Engineer: The target is a bacterial type II toxin-antitoxin system VapC family toxin, possibly a single domain of it. Its sequence: MLDIDDEARTLAEKIISNKGMPEEFPEDALHIAVAAVNGIEVIITWNIGHLNNPFTRKKIRQIVENQGYACPEICSPDELLEVKK
The binder is an 88-residue minibinder, and it starts as: SSRERIYQLLLVGLLEVLSKYPDKQFKSEREMYRFMGKHLVEAAKEIARKEKLDPEERRIVEEAKKHPERMLREIFADYGILAVPGLN

Backbone model:
């Protein structure tokens, strides 16, 4: 039986194990994985931190897409506002 | 559609407020949605004041005032958005 929580945990583990995310940020990996597994198109958050590094985002995108999921876009509120205006 | 127009106005109004708090930190999803819900109510009040609304649009705006967190979840689902309290 497929379980969305199990898929998300597996994907988050892949993000960490393939070094898309430091081991000290498993919650960030899980948030991205949950979004990807559920077909979320945009993650909105206030503190983008190291995740807005283009090389880090490229690595995460490669990992997520290699596992068969579309990778969500990570945006701050002001970035999303610019697109929606 | 009436729903699409009001959802877009609500989302834009909310994002305008949220962008004023670039360093905001939330300890939980509950705290985040409470914060966003409060500002969605203010956005809904502004829409009701500034926009010409047909009856269906007015109904949606009143629903946003009464149940802002539920309305937020519906808007985010419609746009494919997940809000996360903190990503480093």
């Amino acid at each position: 039986m497929l379980d969305i929580d199990d898929e998300a945990r597996t994907l988050a583990e892949k993000i960490i194990s393939n070094k898309g995310m430091p081991e000290e940020f498993p919650e960030d990996a899980l948030h991205i994985a949950v979004a990807a597994v559920n077909g979320i198109e945009v993650i909105i958050t206030w503190n983008i931190g190291h995740l807005n590094n283009p090389f880090t985002r490229k690595k995460i995108r490669q990992i997520v897409e290699n596992q068969g999921y579309a990778c969500p876009e990570i945006c701050s509120p002001d970035e999303l506002l610019e697109v929606k205006k | 559609s009436s729903r699409e127009r009001i959802y877009q106005l609500l989302l834009v109004g909310l994002l305008e407020v949220l962008s004023k708090y670039p360093d905001k930190q939330f300890k939980s999803e509950r705290e985040m949605y409470r914060f966003m819900g409060k500002h969605l109510v203010e956005a809904a009040k502004e829409i009701a004041r500034k926009e010409k609304l047909d009856p269906e649009e007015r109904r949606i705006v009143e629903e946003a005032k009464k149940h802002p967190e539920r309305m937020l979840r519906e808007i985010f689902a419609d746009y494919g958005i997940l809000a996360v309290p903190g990503l480093n």
How does the starting design sit on the target?

Analyst: Every structure and every binding effect discussed here is computed; none is measured. In the starting model, two binder regions do most of the work. Near its C-terminus, a short strand, residues 81 to 84, runs beside the target strand containing Val42, Ile43 and Ile44, joined by backbone hydrogen bonds. Leu87 and Asn88 follow, near Asp28, His31 and Asn47. On the other side, helix 1 places Leu15 against target Pro77, Leu80 and Leu81, and Leu18 against Trp46 and Pro77. Binder residues Lys24, Phe26, Met32 and Met36 also surround Trp46.

Engineer: Trial 1 combines M32Y, in helix 2, with I81L, in the strand. Is it correct to say that this variant is predicted to outperform the working design?

Analyst: Incorrect; it is predicted to underperform by a wide margin, so the working design stays as it is. Before the change, Met32 touches target Trp46 and Ile81 touches target Ile44. Afterwards the model no longer places the binder reliably, so the new contacts can't be read. Nothing here shows which mutation is responsible.

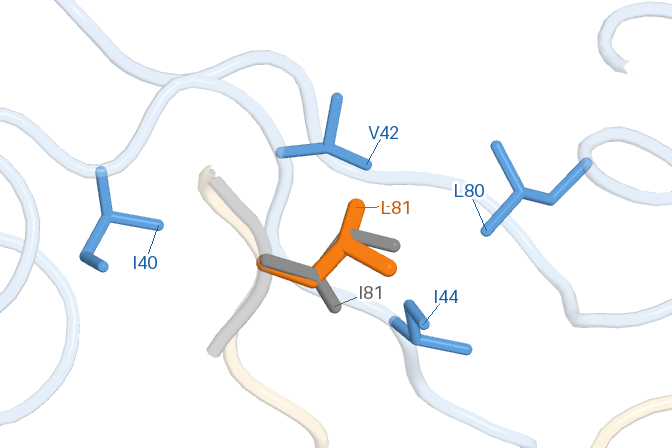
Close-up of I81L, with the old side chain in gray, the new one in orange and target residues Ile40, Val42, Ile44 and Leu80 in blue. Dashes in these pictures mark polar contacts in a single prediction; some don't hold up in repeat predictions, and the text doesn't count them.

Engineer: Trial 2 is L15Y, on helix 1. Does it weaken or strengthen predicted binding to the target?

Analyst: It weakens it, and the predicted loss is large. The working design keeps Leu15. Tyr15 still meets target Pro77, Leu80 and Leu81, and adds Asp78. Nearby, however, binder Glu16 loses Leu81, and in the strand Val84 trades Ile43 for Thr45. A likely reason is size: the bulkier ring may fit this greasy patch only by disturbing its neighbours.

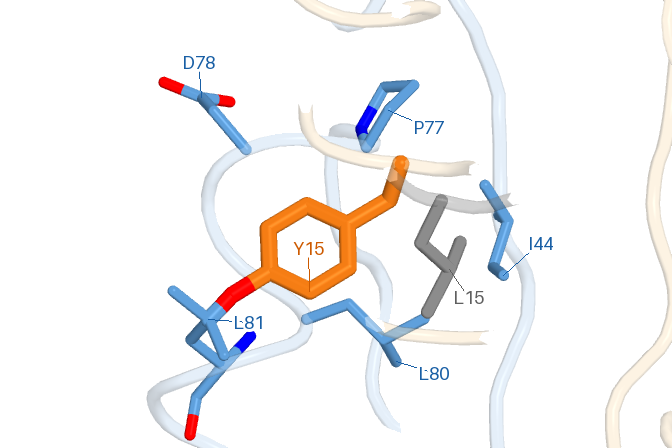
Close-up of L15Y, with target residues Ile44, Pro77, Asp78, Leu80 and Leu81.

Engineer: Trial 3 pairs L15T with L18I, one helical turn apart. What consequence does the pair have for predicted binding?

Analyst: Binding is predicted to become weaker, a plain loss, and neither mutation is kept. Thr15 still touches target Leu80 and Leu81 but gives up Pro77, while Ile18 holds both of Leu18's partners, Trp46 and Pro77. Further away, binder Leu87 loses Thr45 and Asn88 loses Phe25. Threonine is smaller and more polar than leucine, which may suit this oily surface less well, but the trial can't separate the two changes.

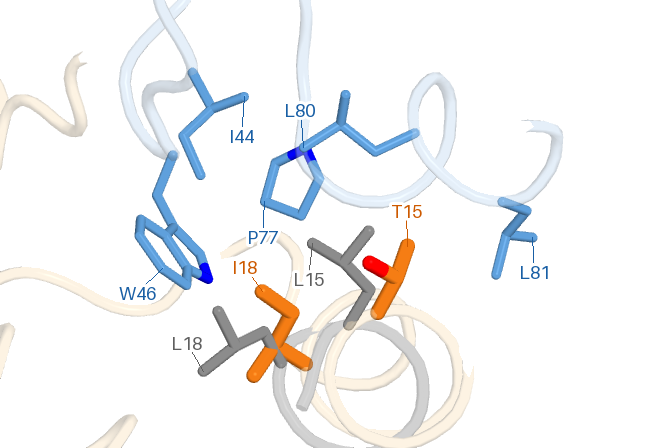
Close-up of L15T and L18I, with target residues Ile44, Trp46, Pro77, Leu80 and Leu81.

Engineer: Trial 4 joins G80D, in the loop just before the strand, with V84Q, at the strand's end. Does the pair favour or disfavour predicted binding?

Analyst: It disfavours it, strongly, in the prediction; both positions revert. Gly80 pairs through its backbone with target Glu41 and Val42, and Asp80 keeps that pairing. But it also brings a negative charge up to Glu41, which is negative too. Gln84 still touches His31 and Ile43 and still pairs with Ile44, but loses its backbone hydrogen bond to Thr45. Repulsion at Glu41 is a plausible contributor, though the share of each mutation is unknown.

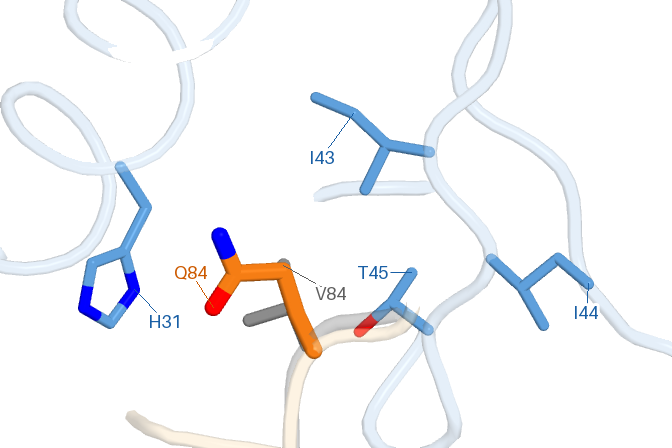
Close-up of V84Q, with target residues His31, Ile43, Ile44 and Thr45.

Engineer: Trial 5 returns to position 80 with G80R alone. Is predicted binding enhanced?

Analyst: Yes, enhanced, and by a large predicted margin. G80R joins the working design. Glycine offers only its backbone here. Arg80 keeps those hydrogen bonds to Glu41 and Val42, lays a side chain against target Ile40 and Glu41, and forms a salt bridge with Glu41. Leu87 also gains contact with Ile48 and Ile74. The likely benefit is a long side chain covering surface that glycine leaves bare, with a charge that suits Glu41.

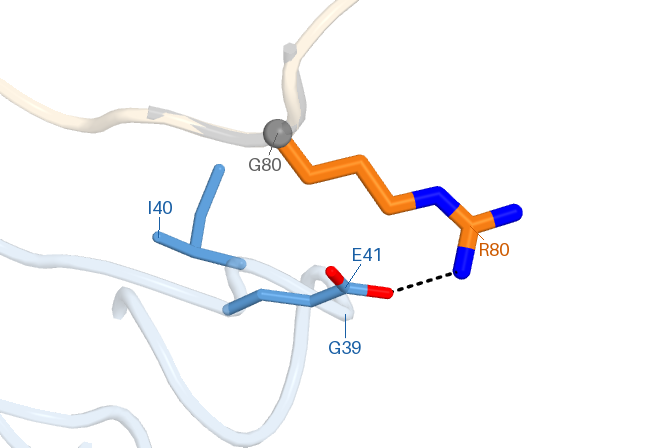
Close-up of G80R, with target residues Gly39, Ile40 and Glu41.

Engineer: Arg80 is now in place. Trial 6 adds A83I and V84L, neighbours in the strand. Would you expect them to loosen the binder's hold on the target?

Analyst: Yes, the hold is predicted to loosen, plainly though not drastically, so Ala83 and Val84 remain. Ala83 has only a marginal contact with target Ile44; Ile83 presses on Ile44 and Trp46. Leu84 keeps all of Val84's contacts and hydrogen bonds. The losses lie elsewhere: Val12 leaves Lys84, Arg80 loses its salt bridge with Glu41, and Leu87 leaves Ile74. The added bulk may be shifting these neighbours, but the pair doesn't show which residue does so.

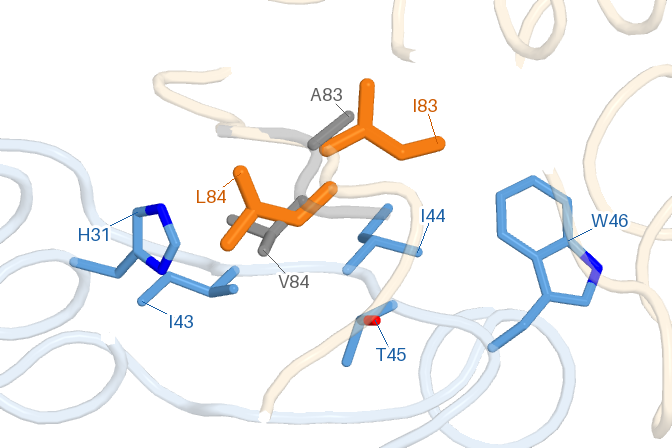
Close-up of V84L and A83I, with target residues His31, Ile43, Ile44, Thr45 and Trp46.

Engineer: Trial 7 is L82Y plus L87F, one in the strand and one in the loop after it. Is it correct to say that this variant is predicted to outperform the working design?

Analyst: Correct; it is predicted to outperform it, by a plain margin, and both mutations are carried forward. Leu82 touches target Ala35 and Ile40. Tyr82 keeps these, adds His31 and Ile43, and hydrogen-bonds to His31. Phe87 keeps Leu87's contacts with Asp28, His31, Thr45 and Ile48 and its backbone pairing with Asn47; it gains Ile43 and Leu51 but gives up Ile74. Larger aromatic side chains probably cover more of this surface, though the trial doesn't divide the credit.

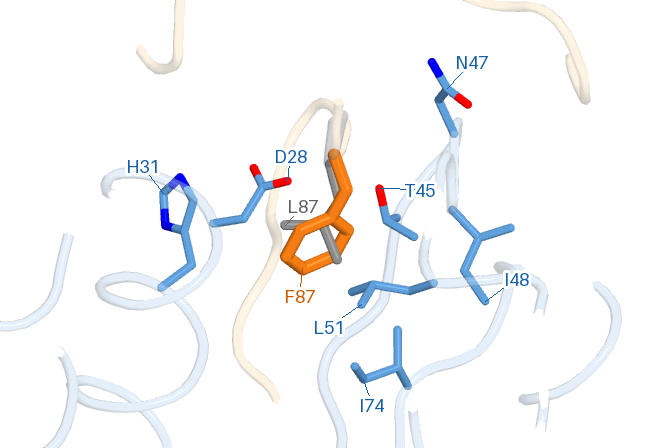
Close-up of L87F, with target residues Asp28, His31, Thr45, Asn47, Ile48, Leu51 and Ile74.

Engineer: The working design now carries Arg80, Tyr82 and Phe87. Trial 8 is F87T. Does it weaken or strengthen predicted binding?

Analyst: It weakens it, by a large predicted margin, so Phe87 stays. Thr87 keeps only a hydrogen bond to target Asn47. The contacts with Asp28, His31, Ile43, Thr45, Ile48 and Leu51 all go, as does the backbone pairing with Asn47. Helix 1 also loses some of its hold on Lys84 and Lys85. As this is a single mutation, the loss belongs to position 87: a small, polar side chain appears unable to fill the place of the aromatic ring.

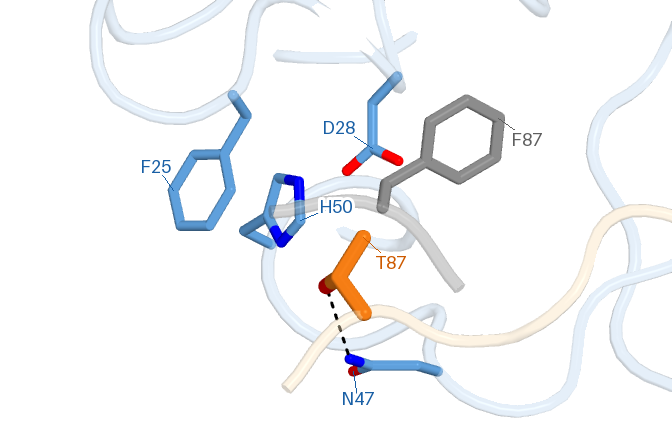
Close-up of F87T, with the old binder laid onto the new pose and target residues Phe25, Asp28, Asn47 and His50.

Engineer: Trial 9 is I81M, at the start of the strand. What consequence does it have for predicted binding?

Analyst: Binding is predicted to become weaker, a plain loss, and Ile81 stays. Met81 touches the same target residues as Ile81, namely Ile44 and Leu80. The differences are at other binder residues: Val12 leaves Lys85, Arg80 leaves Ile40 and Ala83 leaves Ile44. Methionine's more flexible chain may hold the strand less firmly, but the contacts at position 81 don't themselves explain the drop.

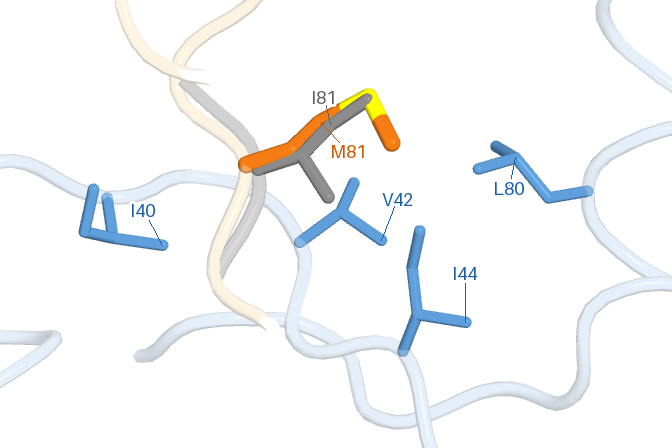
Close-up of I81M, with target residues Ile40, Val42, Ile44 and Leu80.

Engineer: Trial 10 combines L18F, on helix 1, with I81V, in the strand. Does the pair favour or disfavour predicted binding?

Analyst: It disfavours it, with a large predicted loss, and neither is adopted. Phe18 still rests on target Trp46 and Pro77, as Leu18 does. Val81 keeps Ile44 but loses Leu80. Several helix 1 contacts also vanish: Gln8 loses its hydrogen bond to the backbone of Lys84, Leu11 leaves Lys84, and Val12 leaves Lys85. Helix 1 seems to sit less snugly, but this trial alone can't assign the cause.

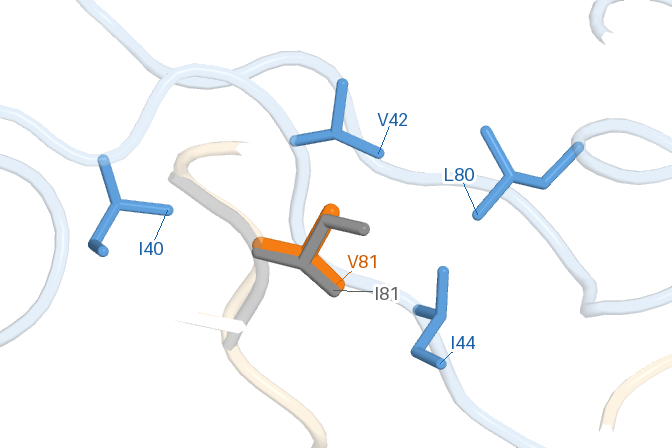
Close-up of I81V from the pair with L18F, with target residues Ile40, Val42, Ile44 and Leu80.

Engineer: Trial 11 pairs L15D with S19A, both on helix 1. Is predicted binding enhanced?

Analyst: No, diminished, by a plain predicted margin; Leu15 and Ser19 stay. Asp15 keeps target Leu80 and Leu81, swaps Pro77 for Asp78, and hydrogen-bonds to the backbone of Leu81. Ala19 still touches Asp78. Meanwhile, Leu11 and Val12 lose their lysine contacts. A charged side chain is a poor match for leucines and, so close to Asp78, probably meets some repulsion. The new hydrogen bond doesn't make up the difference, and S19A's share is unknown.

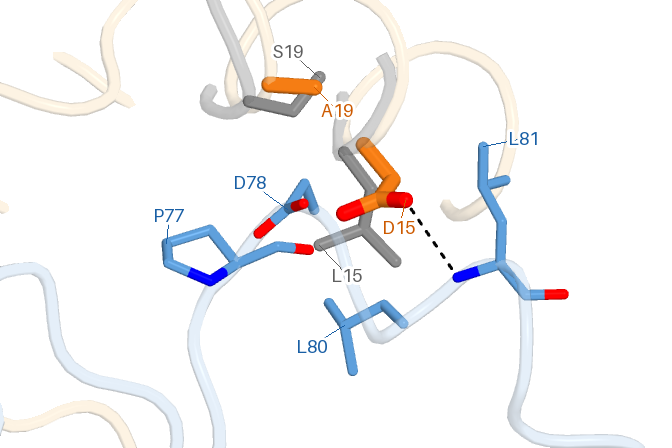
Close-up of L15D and S19A, with target residues Pro77, Asp78, Leu80 and Leu81.

Engineer: Trial 12 is E29D, in helix 2, plus R80L. Would you expect it to loosen the binder's hold on the target?

Analyst: No, the hold is predicted to be about the same, so the working design is left alone. Residue 29 has no steady contact with the target in either form. Leu80 loses Arg80's salt bridge with Glu41 but still covers Ile40 and Glu41 and keeps the backbone pairing. This suggests that covering the surface matters more at position 80 than the salt bridge, unless E29D hides a small cost.

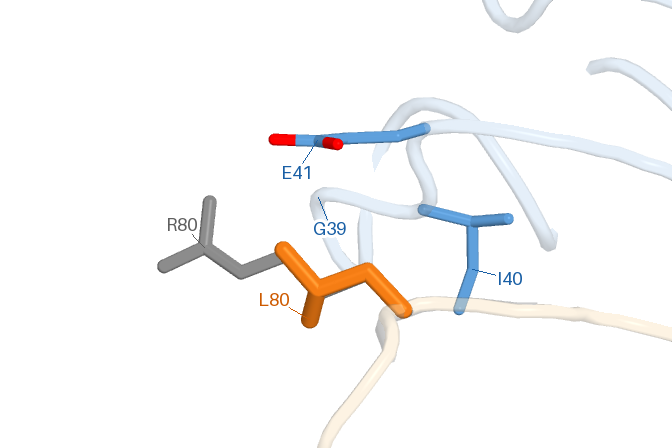
Close-up of R80L, with target residues Gly39, Ile40 and Glu41.

Engineer: Trial 13 tests I81V by itself. Is it correct to say that it is predicted to outperform the working design?

Analyst: Incorrect; predicted performance is on par, and Ile81 is retained. Val81 touches Ile44 and Leu80, just as Ile81 does. Both are compact, greasy side chains branched near the backbone, a shape that suits strands. The result also casts light on trial 10: since I81V alone costs little, suspicion there falls on L18F, or on the two acting together.

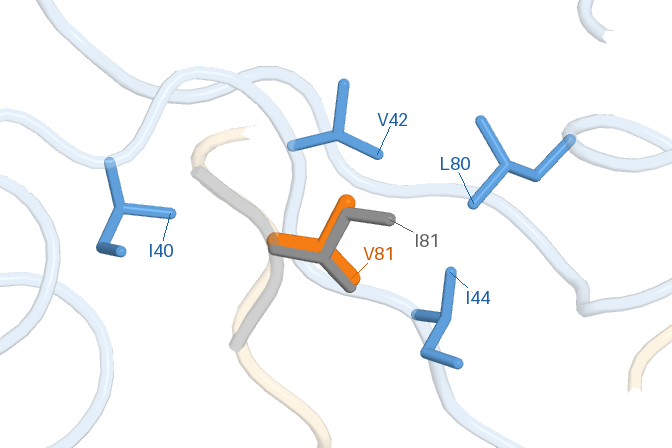
Close-up of I81V alone, with target residues Ile40, Val42, Ile44 and Leu80.

Engineer: Trial 14 is Y82V, in mid-strand. Does it weaken or strengthen predicted binding?

Analyst: Neither; the prediction holds steady, and Tyr82 stays. Val82 loses the hydrogen bond to target His31 and the contacts with His31 and Ala35. It keeps Ile40, Ile43 and the backbone pairing with Val42 and Ile44. The tyrosine's extra contacts therefore seem to add little, perhaps because the backbone pairing matters more here.

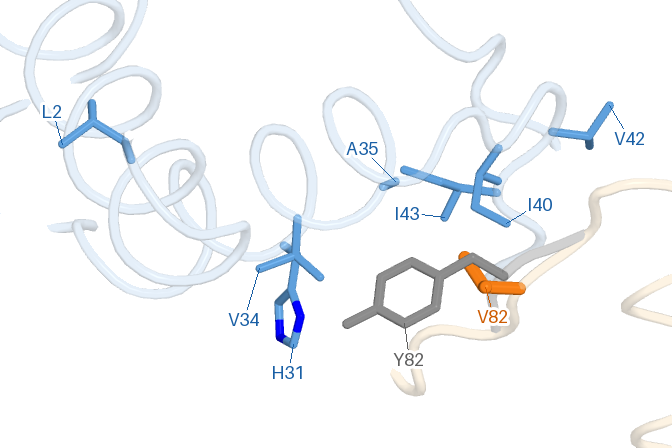
Close-up of Y82V, with target residues Leu2, His31, Val34, Ala35, Ile40, Val42 and Ile43.

Engineer: Trial 15 joins E16L, on helix 1, with F87W. What consequence does the pair have for predicted binding?

Analyst: Binding is predicted to become weaker, a plain loss, so Glu16 and Phe87 stay. Leu16 keeps Glu16's contact with target Leu81. Trp87 retains all of Phe87's side-chain neighbours, adds Ile32 and Ile74, and hydrogen-bonds to Thr45, but loses the backbone pairing with Asn47. Leu11 and Val12 also lose lysine contacts. Tryptophan may simply be too large to sit here without upsetting that pairing, though E16L could share the blame.

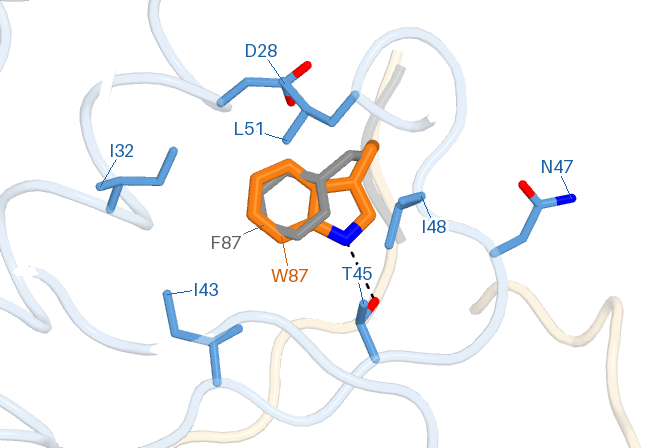
Close-up of F87W, with target residues Asp28, Ile32, Ile43, Thr45, Asn47, Ile48 and Leu51.

Engineer: Trial 16 is E16R plus Y82K. Does the pair favour or disfavour predicted binding?

Analyst: It does neither; predicted binding is about the same, and the working design is unchanged. Arg16 still touches target Leu81. Lys82 loses His31 and Ile43 but keeps Ala35, Ile40 and the backbone pairing. Position 82 again appears tolerant, provided the strand stays paired, although opposing small effects from the two mutations could cancel.

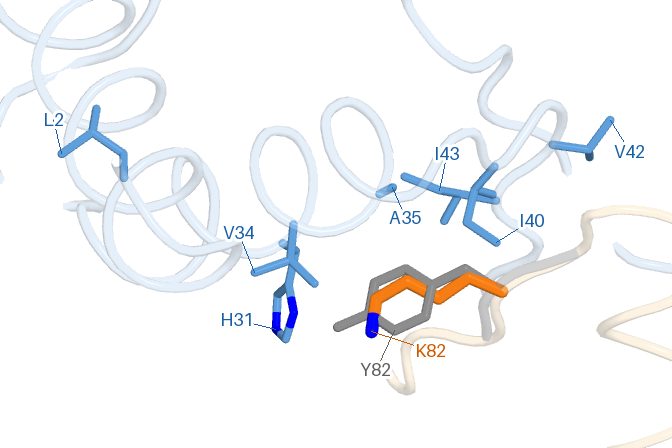
Close-up of Y82K, with target residues Leu2, His31, Val34, Ala35, Ile40, Val42 and Ile43.

Engineer: Trial 17 combines L15V with F87H. Is predicted binding enhanced?

Analyst: No, it is much diminished in the prediction, and both residues revert. Val15 keeps Pro77, Leu80 and Leu81. His87 touches and hydrogen-bonds to Asn47 but loses every other neighbour Phe87 has, along with the backbone pairing. Histidine is aromatic but smaller and more polar, so it probably suits this greasy site poorly. That resembles F87T, though L15V may contribute.

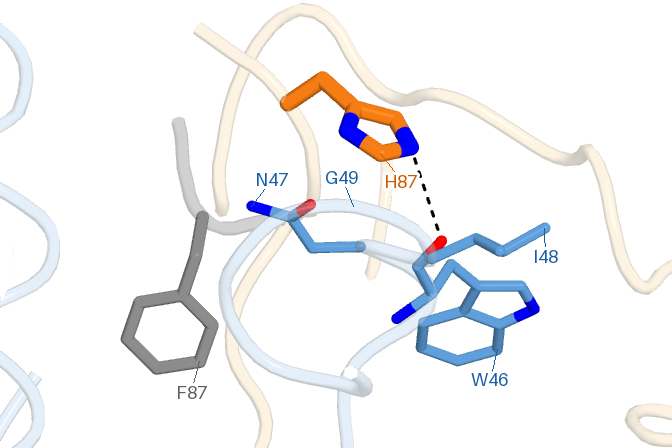
Close-up of F87H, with the old binder laid onto the new pose and target residues Trp46, Asn47, Ile48 and Gly49.

Engineer: Trial 18 is K24A, in the loop after helix 1. Would you expect it to loosen the binder's hold on the target?

Analyst: No, the hold is predicted to be essentially unchanged, and Lys24 stays. Ala24 still touches target Trp46, as Lys24 does. The lysine's length and charge seem to contribute little at this spot.

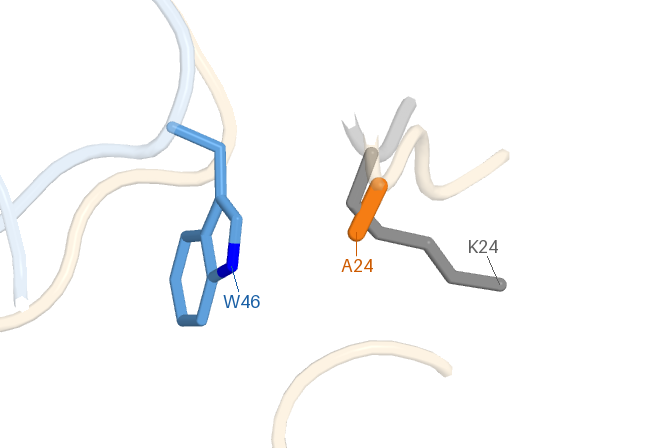
Close-up of K24A, with target residue Trp46.

Engineer: Which design is the overall best, then?

Analyst: The one that emerges from trial 7, carrying G80R, L82Y and L87F. It is predicted to bind far better than the starting design, and its modelled interface is confident. Whether it binds in reality is unknown. Its sequence: SSRERIYQLLLVGLLEVLSKYPDKQFKSEREMYRFMGKHLVEAAKEIARKEKLDPEERRIVEEAKKHPERMLREIFADYRIYAVPGFN

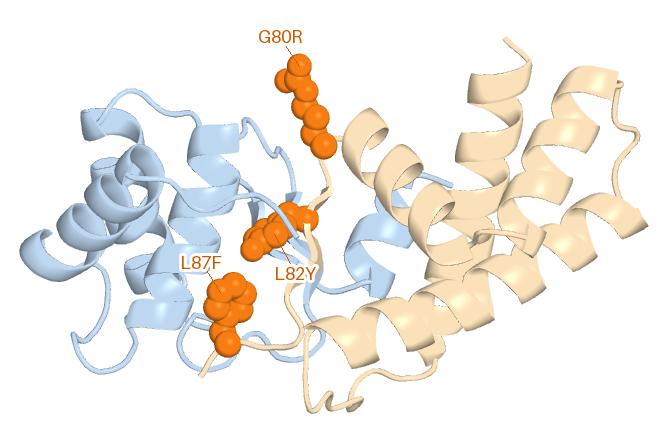
The whole final complex, with the target in pale blue, the binder in pale orange and the side chains that differ from the start as orange spheres.

Engineer: What does this target want from a binder?

Analyst: The predictions favor a strand that pairs, backbone to backbone, with target Val42 and Ile44, followed by a large, greasy residue at position 87. Phenylalanine fares best there, surrounded by Asp28, His31, Ile43, Thr45, Ile48 and Leu51. Threonine alone is much worse, and histidine and tryptophan both appear in losing pairs, so avoid small or polar residues and don't assume that bigger is better.

At position 80, favor a side chain that covers Ile40 and Glu41. Arginine is a large gain over glycine, and leucine appears to serve about as well. Aspartate is best avoided beside Glu41, though it was tried only alongside V84Q. At position 81, isoleucine and valine look equivalent and methionine worse. Position 82 accepts tyrosine, valine and probably lysine.

On helix 1, keep leucine at 15, facing Pro77, Leu80 and Leu81. Tyrosine is much worse there, while threonine, aspartate and valine occur only in losing pairs. Keep leucine at 18 as well, against Trp46 and Pro77, with less certainty because its replacements were never tested alone. Positions 16 and 24 look more forgiving, and so are better places to change residues for other reasons.